# Tuning a helical minibinder against a MarR family regulator

The target is a putative MarR family transcriptional regulator from Nocardiaceae, possibly just one domain of it. The site is a helical face with small side chains in the middle and charged ones around the edges, plus a neighbouring helix end and loop.

Target sequence: MPAADRDVEELRQRVGRLSRLFDRVLDQVAATRKISRADWTALSVIIRGDGCTPTDLARELGLTSGTVSTRIKRLTEAGLIAGDSGAVDARSRPVCVTPAGHELWASATADRTRRETALIRAVFDDTDLAAVNARLARLLAALEDDLGLGPKHDVPPAAR

Starting binder, 63 residues: LKLNAEQIEKLRKILRKKADEKTAELLKYAKENPDSGFTKDDAYRIQVGMYVAIEDILDELKA

In silico complex, binder last:
Amino acid sequence: MPAADRDVEELRQRVGRLSRLFDRVLDQVAATRKISRADWTALSVIIRGDGCTPTDLARELGLTSGTVSTRIKRLTEAGLIAGDSGAVDARSRPVCVTPAGHELWASATADRTRRETALIRAVFDDTDLAAVNARLARLLAALEDDLGLGPKHDVPPAAR
Amino acid sequence: LKLNAEQIEKLRKILRKKADEKTAELLKYAKENPDSGFTKDDAYRIQVGMYVAIEDILDELKA
């Protein structure tokens, strides 16, 4: 079984390297907008929640309250988020993304999308990409099951 | 048609303003129609798609 073991090892190594290199692309995109990838992730969470409290943000990001407080302060000073200035308890004060923050987030996300699409479509045509995605989805589902994680339920039945 | 960097940036701002106005309409629709199946995530996905299209067009116009 040396060839089969080598093929499994190569798959794991390639997936790990791809994940790390995609993260570098995200870091580069964020850096052109003078934010960190972590800041960009925080903006995404706030946007998708239509605002959120610092407590909710800490929970969603898996961060300490102190780390979240520092990040909120930095993003506020950069003009990317704003809070309700009337709130007495800072930990319950919701923050929302400003128009400038929305523009930065959308432009960064578009830049990432364009760059990733160009890279991936240079390698795969539509048929190949669909096949790769199908195989990766099966592997992901098997791994989620092995780890006791819930699958992502984002595809309804195709019945029409 | 070729545009210099200043013209490209001016056009980007115009096109993004229109995309953001449309995004605001989509967000309002999602809020007012919670049973439609159209969500805020859908609106933001569309916004990103419009920004992608804008940059693709601008790349074709660069000198």

The binder's second helix lays Tyr44, Gln47, Val48, Tyr51 and Val52 along the target, with charged residues at either end, while Arg16 reaches over from the first helix. All structures and binding outcomes here are computed, with no affinity measurement behind them. Each mutant is built on and compared with the best design so far, called the reference.

## 1. Arg16→Lys, Lys40→Val, Tyr44→Phe

This mutant is predicted to bind about as tightly as the starting design, which remains the reference. Lys16 keeps the salt bridge to target Glu103 and adds a hydrogen bond to Ser107. Phe44 sits against target Ile47, His102 and Trp105 as tyrosine did, suggesting that the ring matters more than the hydroxyl. Val40 loses the salt bridge to target Asp50 and only grazes Ile47, but binder Lys31 now pairs with Asp50, perhaps compensating.

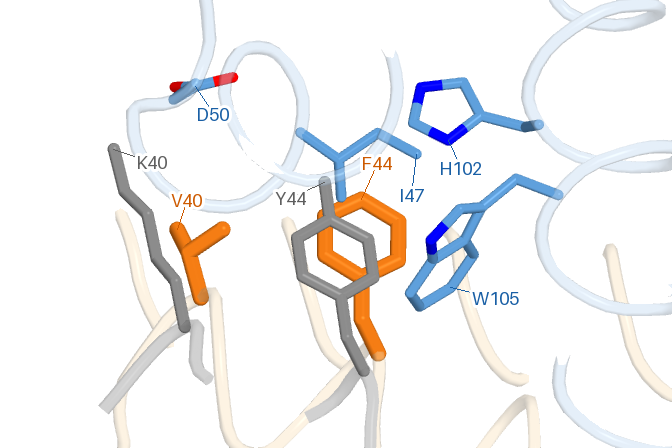
Tyr44→Phe and Lys40→Val near target Ile47, Asp50, His102 and Trp105, with old side chains gray, new ones orange and target residues blue. Throughout, dashed lines are the polar contacts of just the one model drawn; only those that persist from model to model count as bonds in the text.

## 2. Lys22→Ile, Ala30→Val

Predicted binding is essentially unchanged, so neither mutation is kept. Both positions are in the first helix and make no lasting target contact before or after, leaving the added hydrophobic surface without an obvious partner.

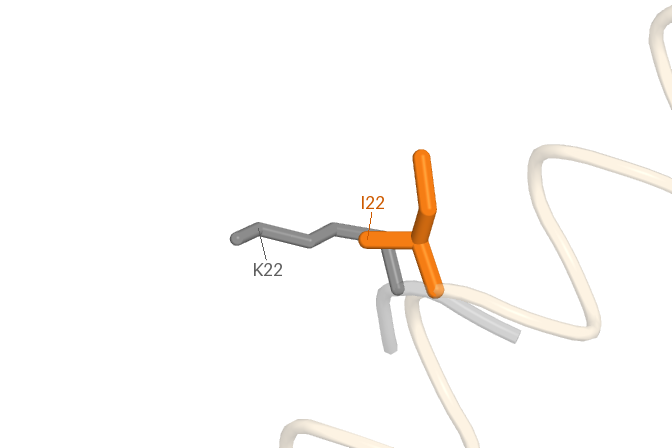
Lys22→Ile, with no target residue close enough to draw.

## 3. Arg16→Phe, Tyr44→Phe, Gln47→Ala

The mutant is predicted to bind much more weakly and is dropped. It has no reliable pose, so only the old contacts can guide us. Phe16 cannot form a salt bridge with target Glu103, and Ala47 has less side chain to rest on Ala106. Phe44 was tolerated in mutant 1, making the other two likelier causes.

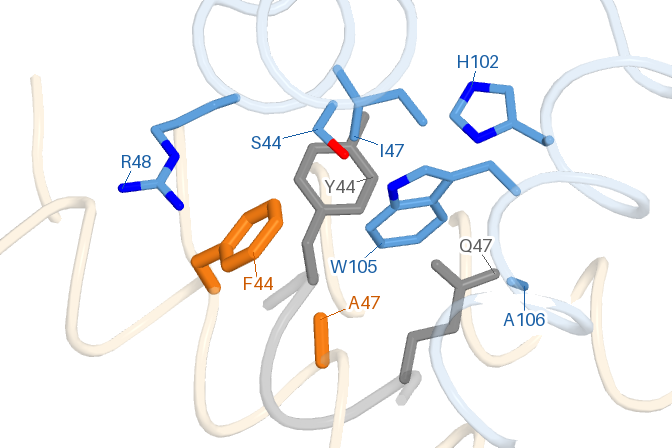
Tyr44→Phe and Gln47→Ala near target Ile47, His102, Trp105 and Ala106.

## 4. Arg16→Gln, Tyr51→Phe

Weaker binding is predicted, with no dependable placement on the target, and the reference stands. Glutamine is polar but lacks the positive charge that paired with target Glu103. Phe51 retains the ring that lay over target Ala106 and Ser107, minus its hydroxyl. Either loss could contribute.

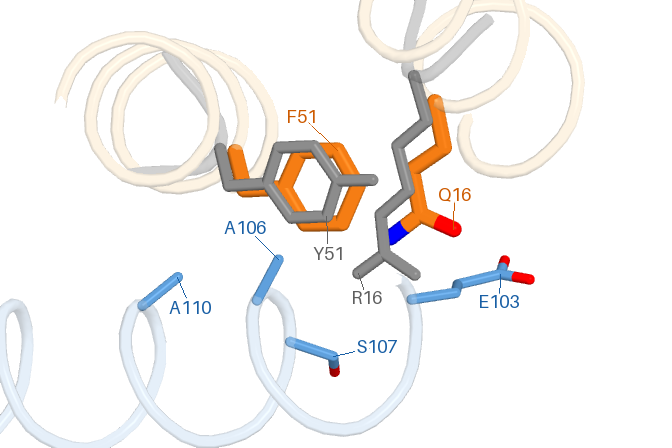
Tyr51→Phe and Arg16→Gln with target Glu103, Ala106, Ser107 and Ala110.

## 5. Arg16→Ala, Val48→Ala

This pair is predicted to bind far more weakly and is discarded. The pose is uncertain, but both mutations cut back contacting side chains. Arg16 paired with target Glu103, while Val48 nestled among Trp105, Thr109 and Ala110, where alanine would probably leave a gap.

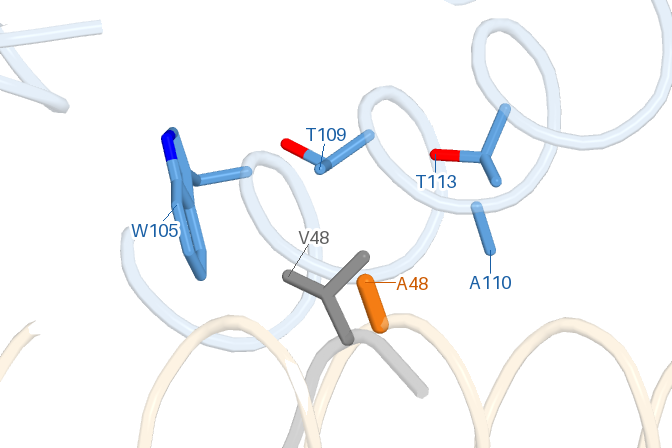
Val48→Ala beside target Trp105, Thr109, Ala110 and Thr113.

## 6. Glu55→Lys, Asp56→Glu, Asp59→Lys

Predicted binding becomes much weaker, so the starting design stays. In the reference, binder Glu55 leans on target Arg114, and Asp56 and Asp59 form salt bridges with it. The mutant cannot be placed reliably, but putting lysines into this acidic cluster plausibly turns attraction into repulsion. Glu56 keeps its charge while changing its reach.

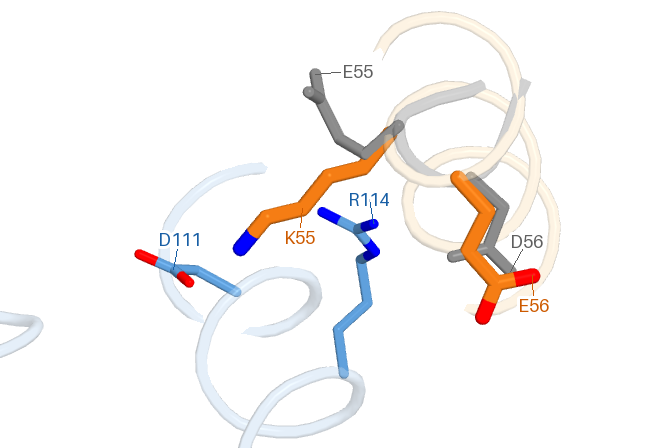
Glu55→Lys and Asp56→Glu laid onto the reference pose, near target Asp111 and Arg114.

## 7. Leu1→Met, Asp20→Asn

The mutant is predicted to bind more tightly and becomes the reference. Asp20, in the first helix, had no stable target contact, whereas Asn20 hydrogen-bonds to target Glu103. Binder Tyr51 also gains a hydrogen bond to Glu103. An amide can donate to a carboxylate that an aspartate would repel, which makes Asn20 the plausible contributor. Position 1 stays off the interface, though its effect is not tested separately.

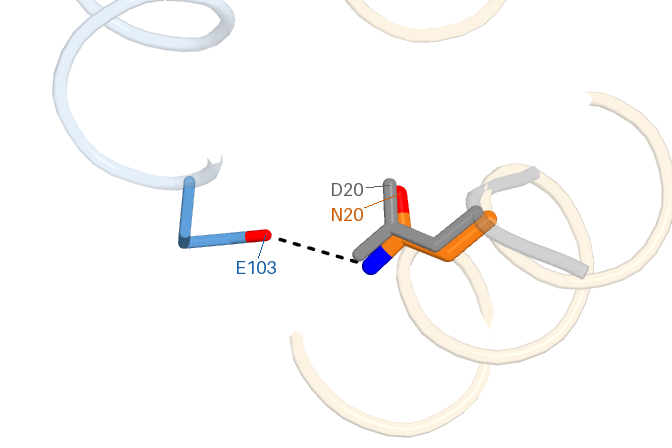
Asp20→Asn next to target Glu103.

## 8. Arg16→Asn, Asn20→Glu, Val52→Ile

Much weaker binding is predicted, without a trustworthy pose, and the mutations are set aside. Target Glu103 would lose its salt bridge from Arg16 and its hydrogen bond from Asn20, and could face another acid instead. Ile52 also adds bulk where valine met target Ala110, Thr113 and Arg114. The charge changes offer the simplest explanation.

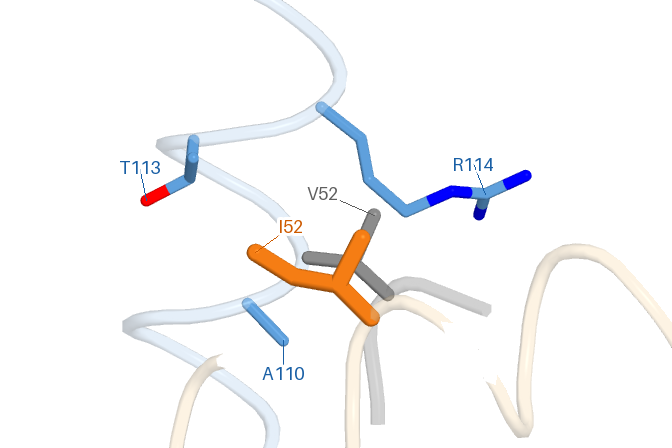
Val52→Ile against target Ala110, Thr113 and Arg114.

## 9. Asp41→Thr, Asp56→Glu

The reference holds, as this mutant is predicted to bind far more weakly. Thr41 lacks the charge that paired with target Arg48. Glu56 is still acidic, but its extra methylene may spoil the salt bridge geometry at target Arg114. No convincing pose emerges, and the two effects cannot be separated.

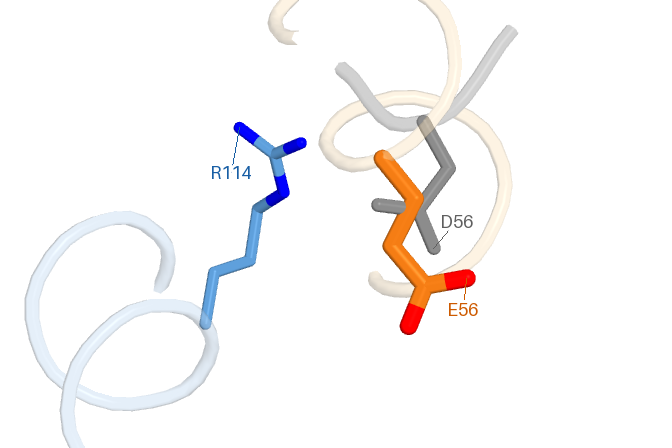
Asp56→Glu laid onto the reference pose beside target Arg114.

## 10. Lys40→Trp, Asp41→Arg, Tyr51→Ser

This combination is predicted to bind much more weakly and is not kept. With the pose unresolved, there are several suspects. Bulky Trp40 replaces a lysine that paired with target Asp50 and hydrogen-bonded to the Arg48 backbone. Arg41 puts a like charge where aspartate attracted Arg48. Ser51 removes the ring covering target Glu103, Ala106 and Ser107.

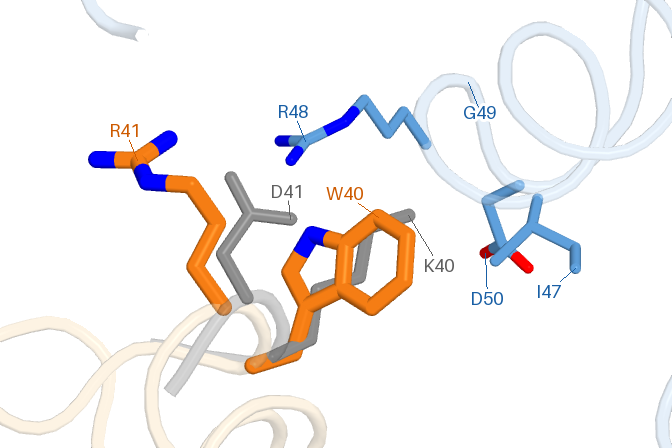
Lys40→Trp and Asp41→Arg laid onto the reference pose near target Ile47, Arg48, Gly49 and Asp50.

## 11. Tyr29→Glu, Asn33→Asp, Gln47→Asn

Tighter binding is predicted, and all three mutations carry forward. Gln47 only brushed target His102, Trp105 and Ala106, while the shorter Asn47 hydrogen-bonds to His102, so its amide seems better placed. Positions 29 and 33 make no persistent target contact, though indirect effects remain possible. Elsewhere, binder Asp41 now packs against target Arg48, and Asn20 loses its hydrogen bond to Glu103, so that bond appears dispensable here.

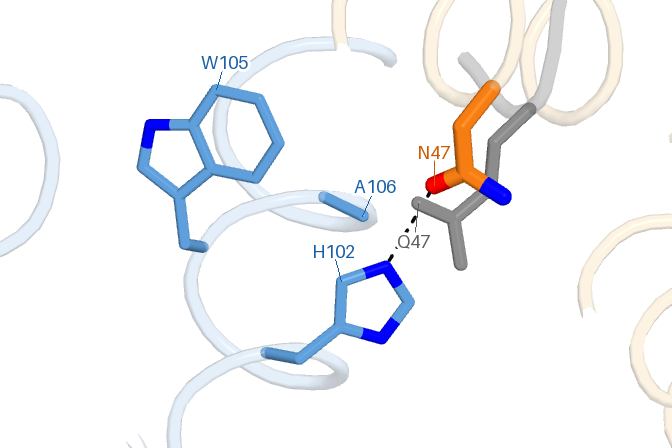
Gln47→Asn with target His102, Trp105 and Ala106.

## 12. Arg45→Trp, Tyr51→Gln, Asp59→Val

Binding is predicted to be far weaker, leaving mutant 11 as the reference. Trp45 removes a positive charge near target Arg48, which might have helped, but adds considerable bulk. Gln51 gives up the ring that lay across target Glu103, Ala106 and Ser107, and Val59 cannot form a salt bridge with Arg114. Those losses are plausible causes, with no reliable pose to check them against.

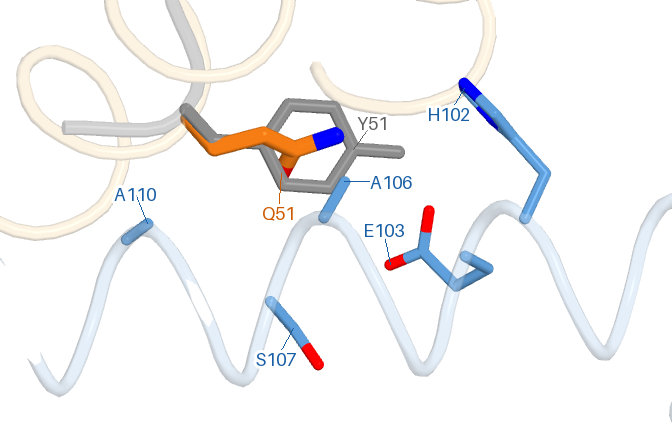
Tyr51→Gln near target Glu103, Ala106, Ser107 and Ala110.

## 13. Val48→Ile, Val52→Ile

Predicted binding stays about level, and the valines are retained. Ile48 still meets target Trp105 and Thr109 but trades Ala110 for Ala106. Ile52 keeps the contacts with target Ala110, Thr113 and Arg114. Binder Arg45 also no longer sits close to target Arg48. The patch seems to accept slightly larger branched side chains without rewarding them, which points away from Ile52 as the problem in mutant 8.

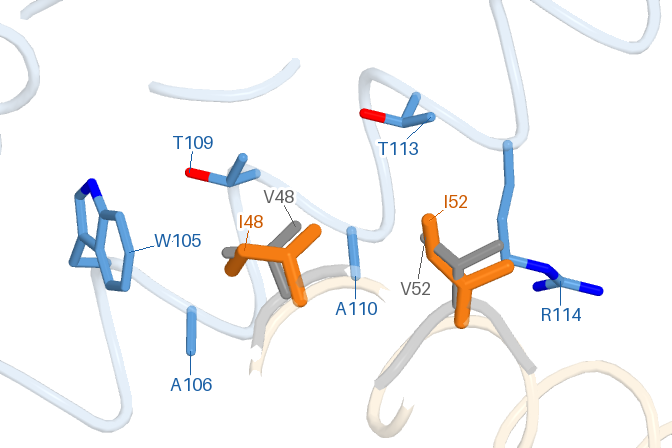
Val48→Ile and Val52→Ile along target Trp105, Ala106, Thr109, Ala110, Thr113 and Arg114.

## 14. Gly49→Arg, Glu55→Asp

The mutant is predicted to bind much as the reference does and is not adopted. Neither glycine nor arginine at position 49 engages the target. Asp55 rests on target Arg114 as glutamate did, while coming close to the like-charged Asp111. Either acid appears acceptable here.

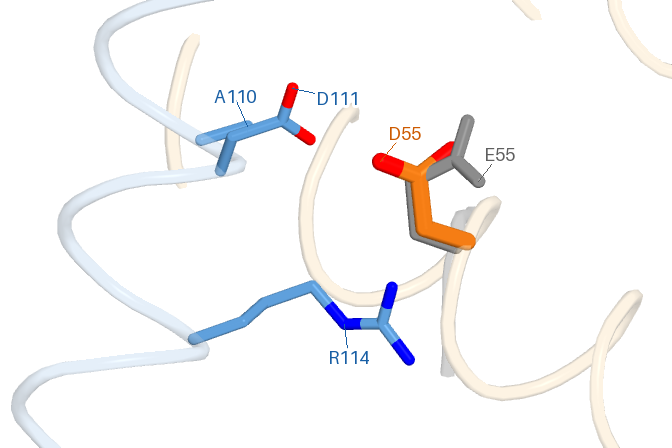
Glu55→Asp near target Ala110, Asp111 and Arg114.

## 15. Asp33→Asn, Leu61→Tyr

This mutant is predicted to bind more tightly and takes over as the reference. Loop position 33 returns to its original asparagine, and Tyr61 lies near the end of the second helix. Neither position has a lasting target contact before or after, so the contacts do not explain the gain.

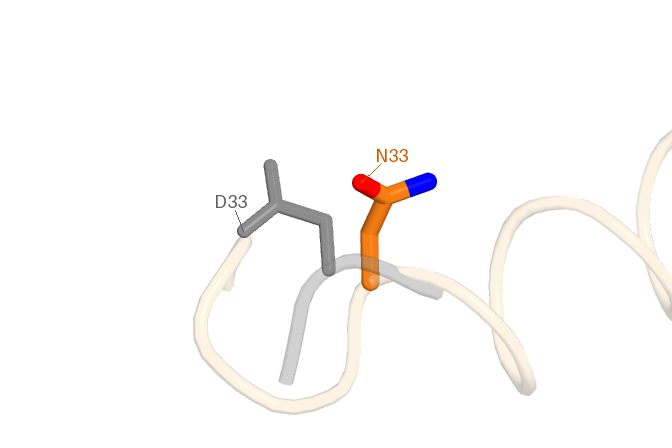
Asp33→Asn, with no target residue near enough to show.

## 16. Asn47→His, Asp56→Gln

Far weaker binding is predicted, and the pair is dropped. His47 rests on target Ala106 in place of hydrogen-bonding to His102. Neutral Gln56 only skims target Arg114, where aspartate formed a salt bridge. Each mutation trades a specific polar interaction for a less specific contact, and either could account for the decline.

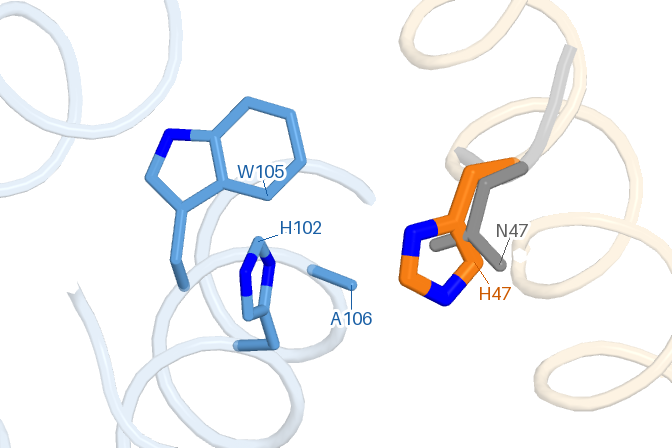
Asn47→His beside target His102, Trp105 and Ala106.

## 17. Asn20→Gln, Arg45→Asp

The mutant is predicted to bind more weakly, so the reference is unchanged. Asn20 lightly touched target His102 and Glu103, and Gln20 grazes only Glu103. Arg45 had no consistent contact in this reference, while Asp45 gains a salt bridge to target Arg48. The contacts do not account for the decline, a reminder that a new salt bridge need not improve a design.

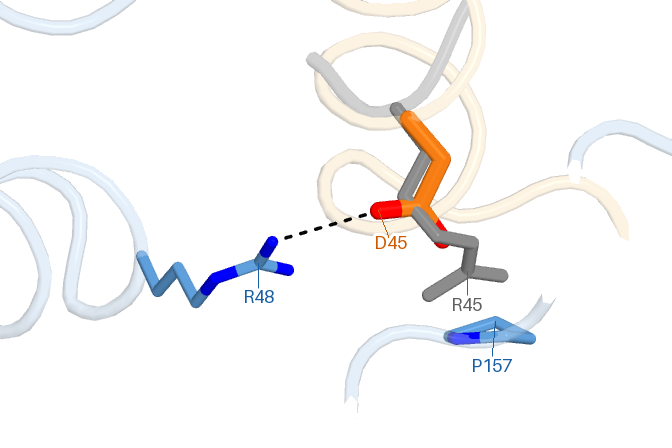
Arg45→Asp with target Arg48 and Pro157.

## The resulting design

Mutant 15 is the best overall, predicted to bind much more tightly than the starting design and with a confidently modelled interface. Its net mutations are Leu1→Met, Asp20→Asn, Tyr29→Glu, Gln47→Asn and Leu61→Tyr.

Final sequence: MKLNAEQIEKLRKILRKKANEKTAELLKEAKENPDSGFTKDDAYRINVGMYVAIEDILDEYKA

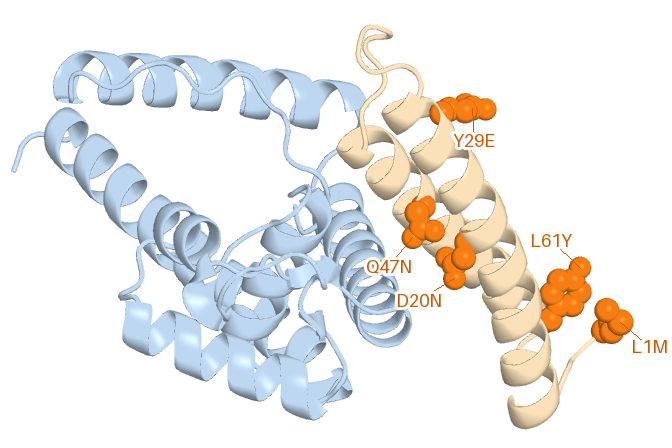
The final complex, with the target pale blue, the binder pale orange and side chains that differ from the start as orange spheres.

## What this target wants

Mutations always came in groups, so individual preferences are inferences. In the middle, the predictions favor an aromatic ring at binder position 44 against target Ile47, His102 and Trp105, and valine or isoleucine at 48 and 52 along the face from Trp105 to Arg114. They also favor Tyr51, which covers target Ala106 and Ser107 and hydrogen-bonds to Glu103, and the short amide of Asn47 facing His102.

Around the edges, they favor complementary charge: arginine or lysine at binder position 16 for target Glu103, with neutral Asn20 nearby, and an acid at 55 plus Asp56 and Asp59 for target Arg114. Position 40 tolerates valine as well as lysine. Asp41 is worth keeping, since both mutants replacing it fared poorly, although its salt bridge to target Arg48 is absent from the final model.

The predictions argue against removing the positive charge at 16, shrinking Val48, replacing Tyr51, lengthening or neutralizing Asp56, and placing like charges opposite target Glu103, Arg48 or Arg114.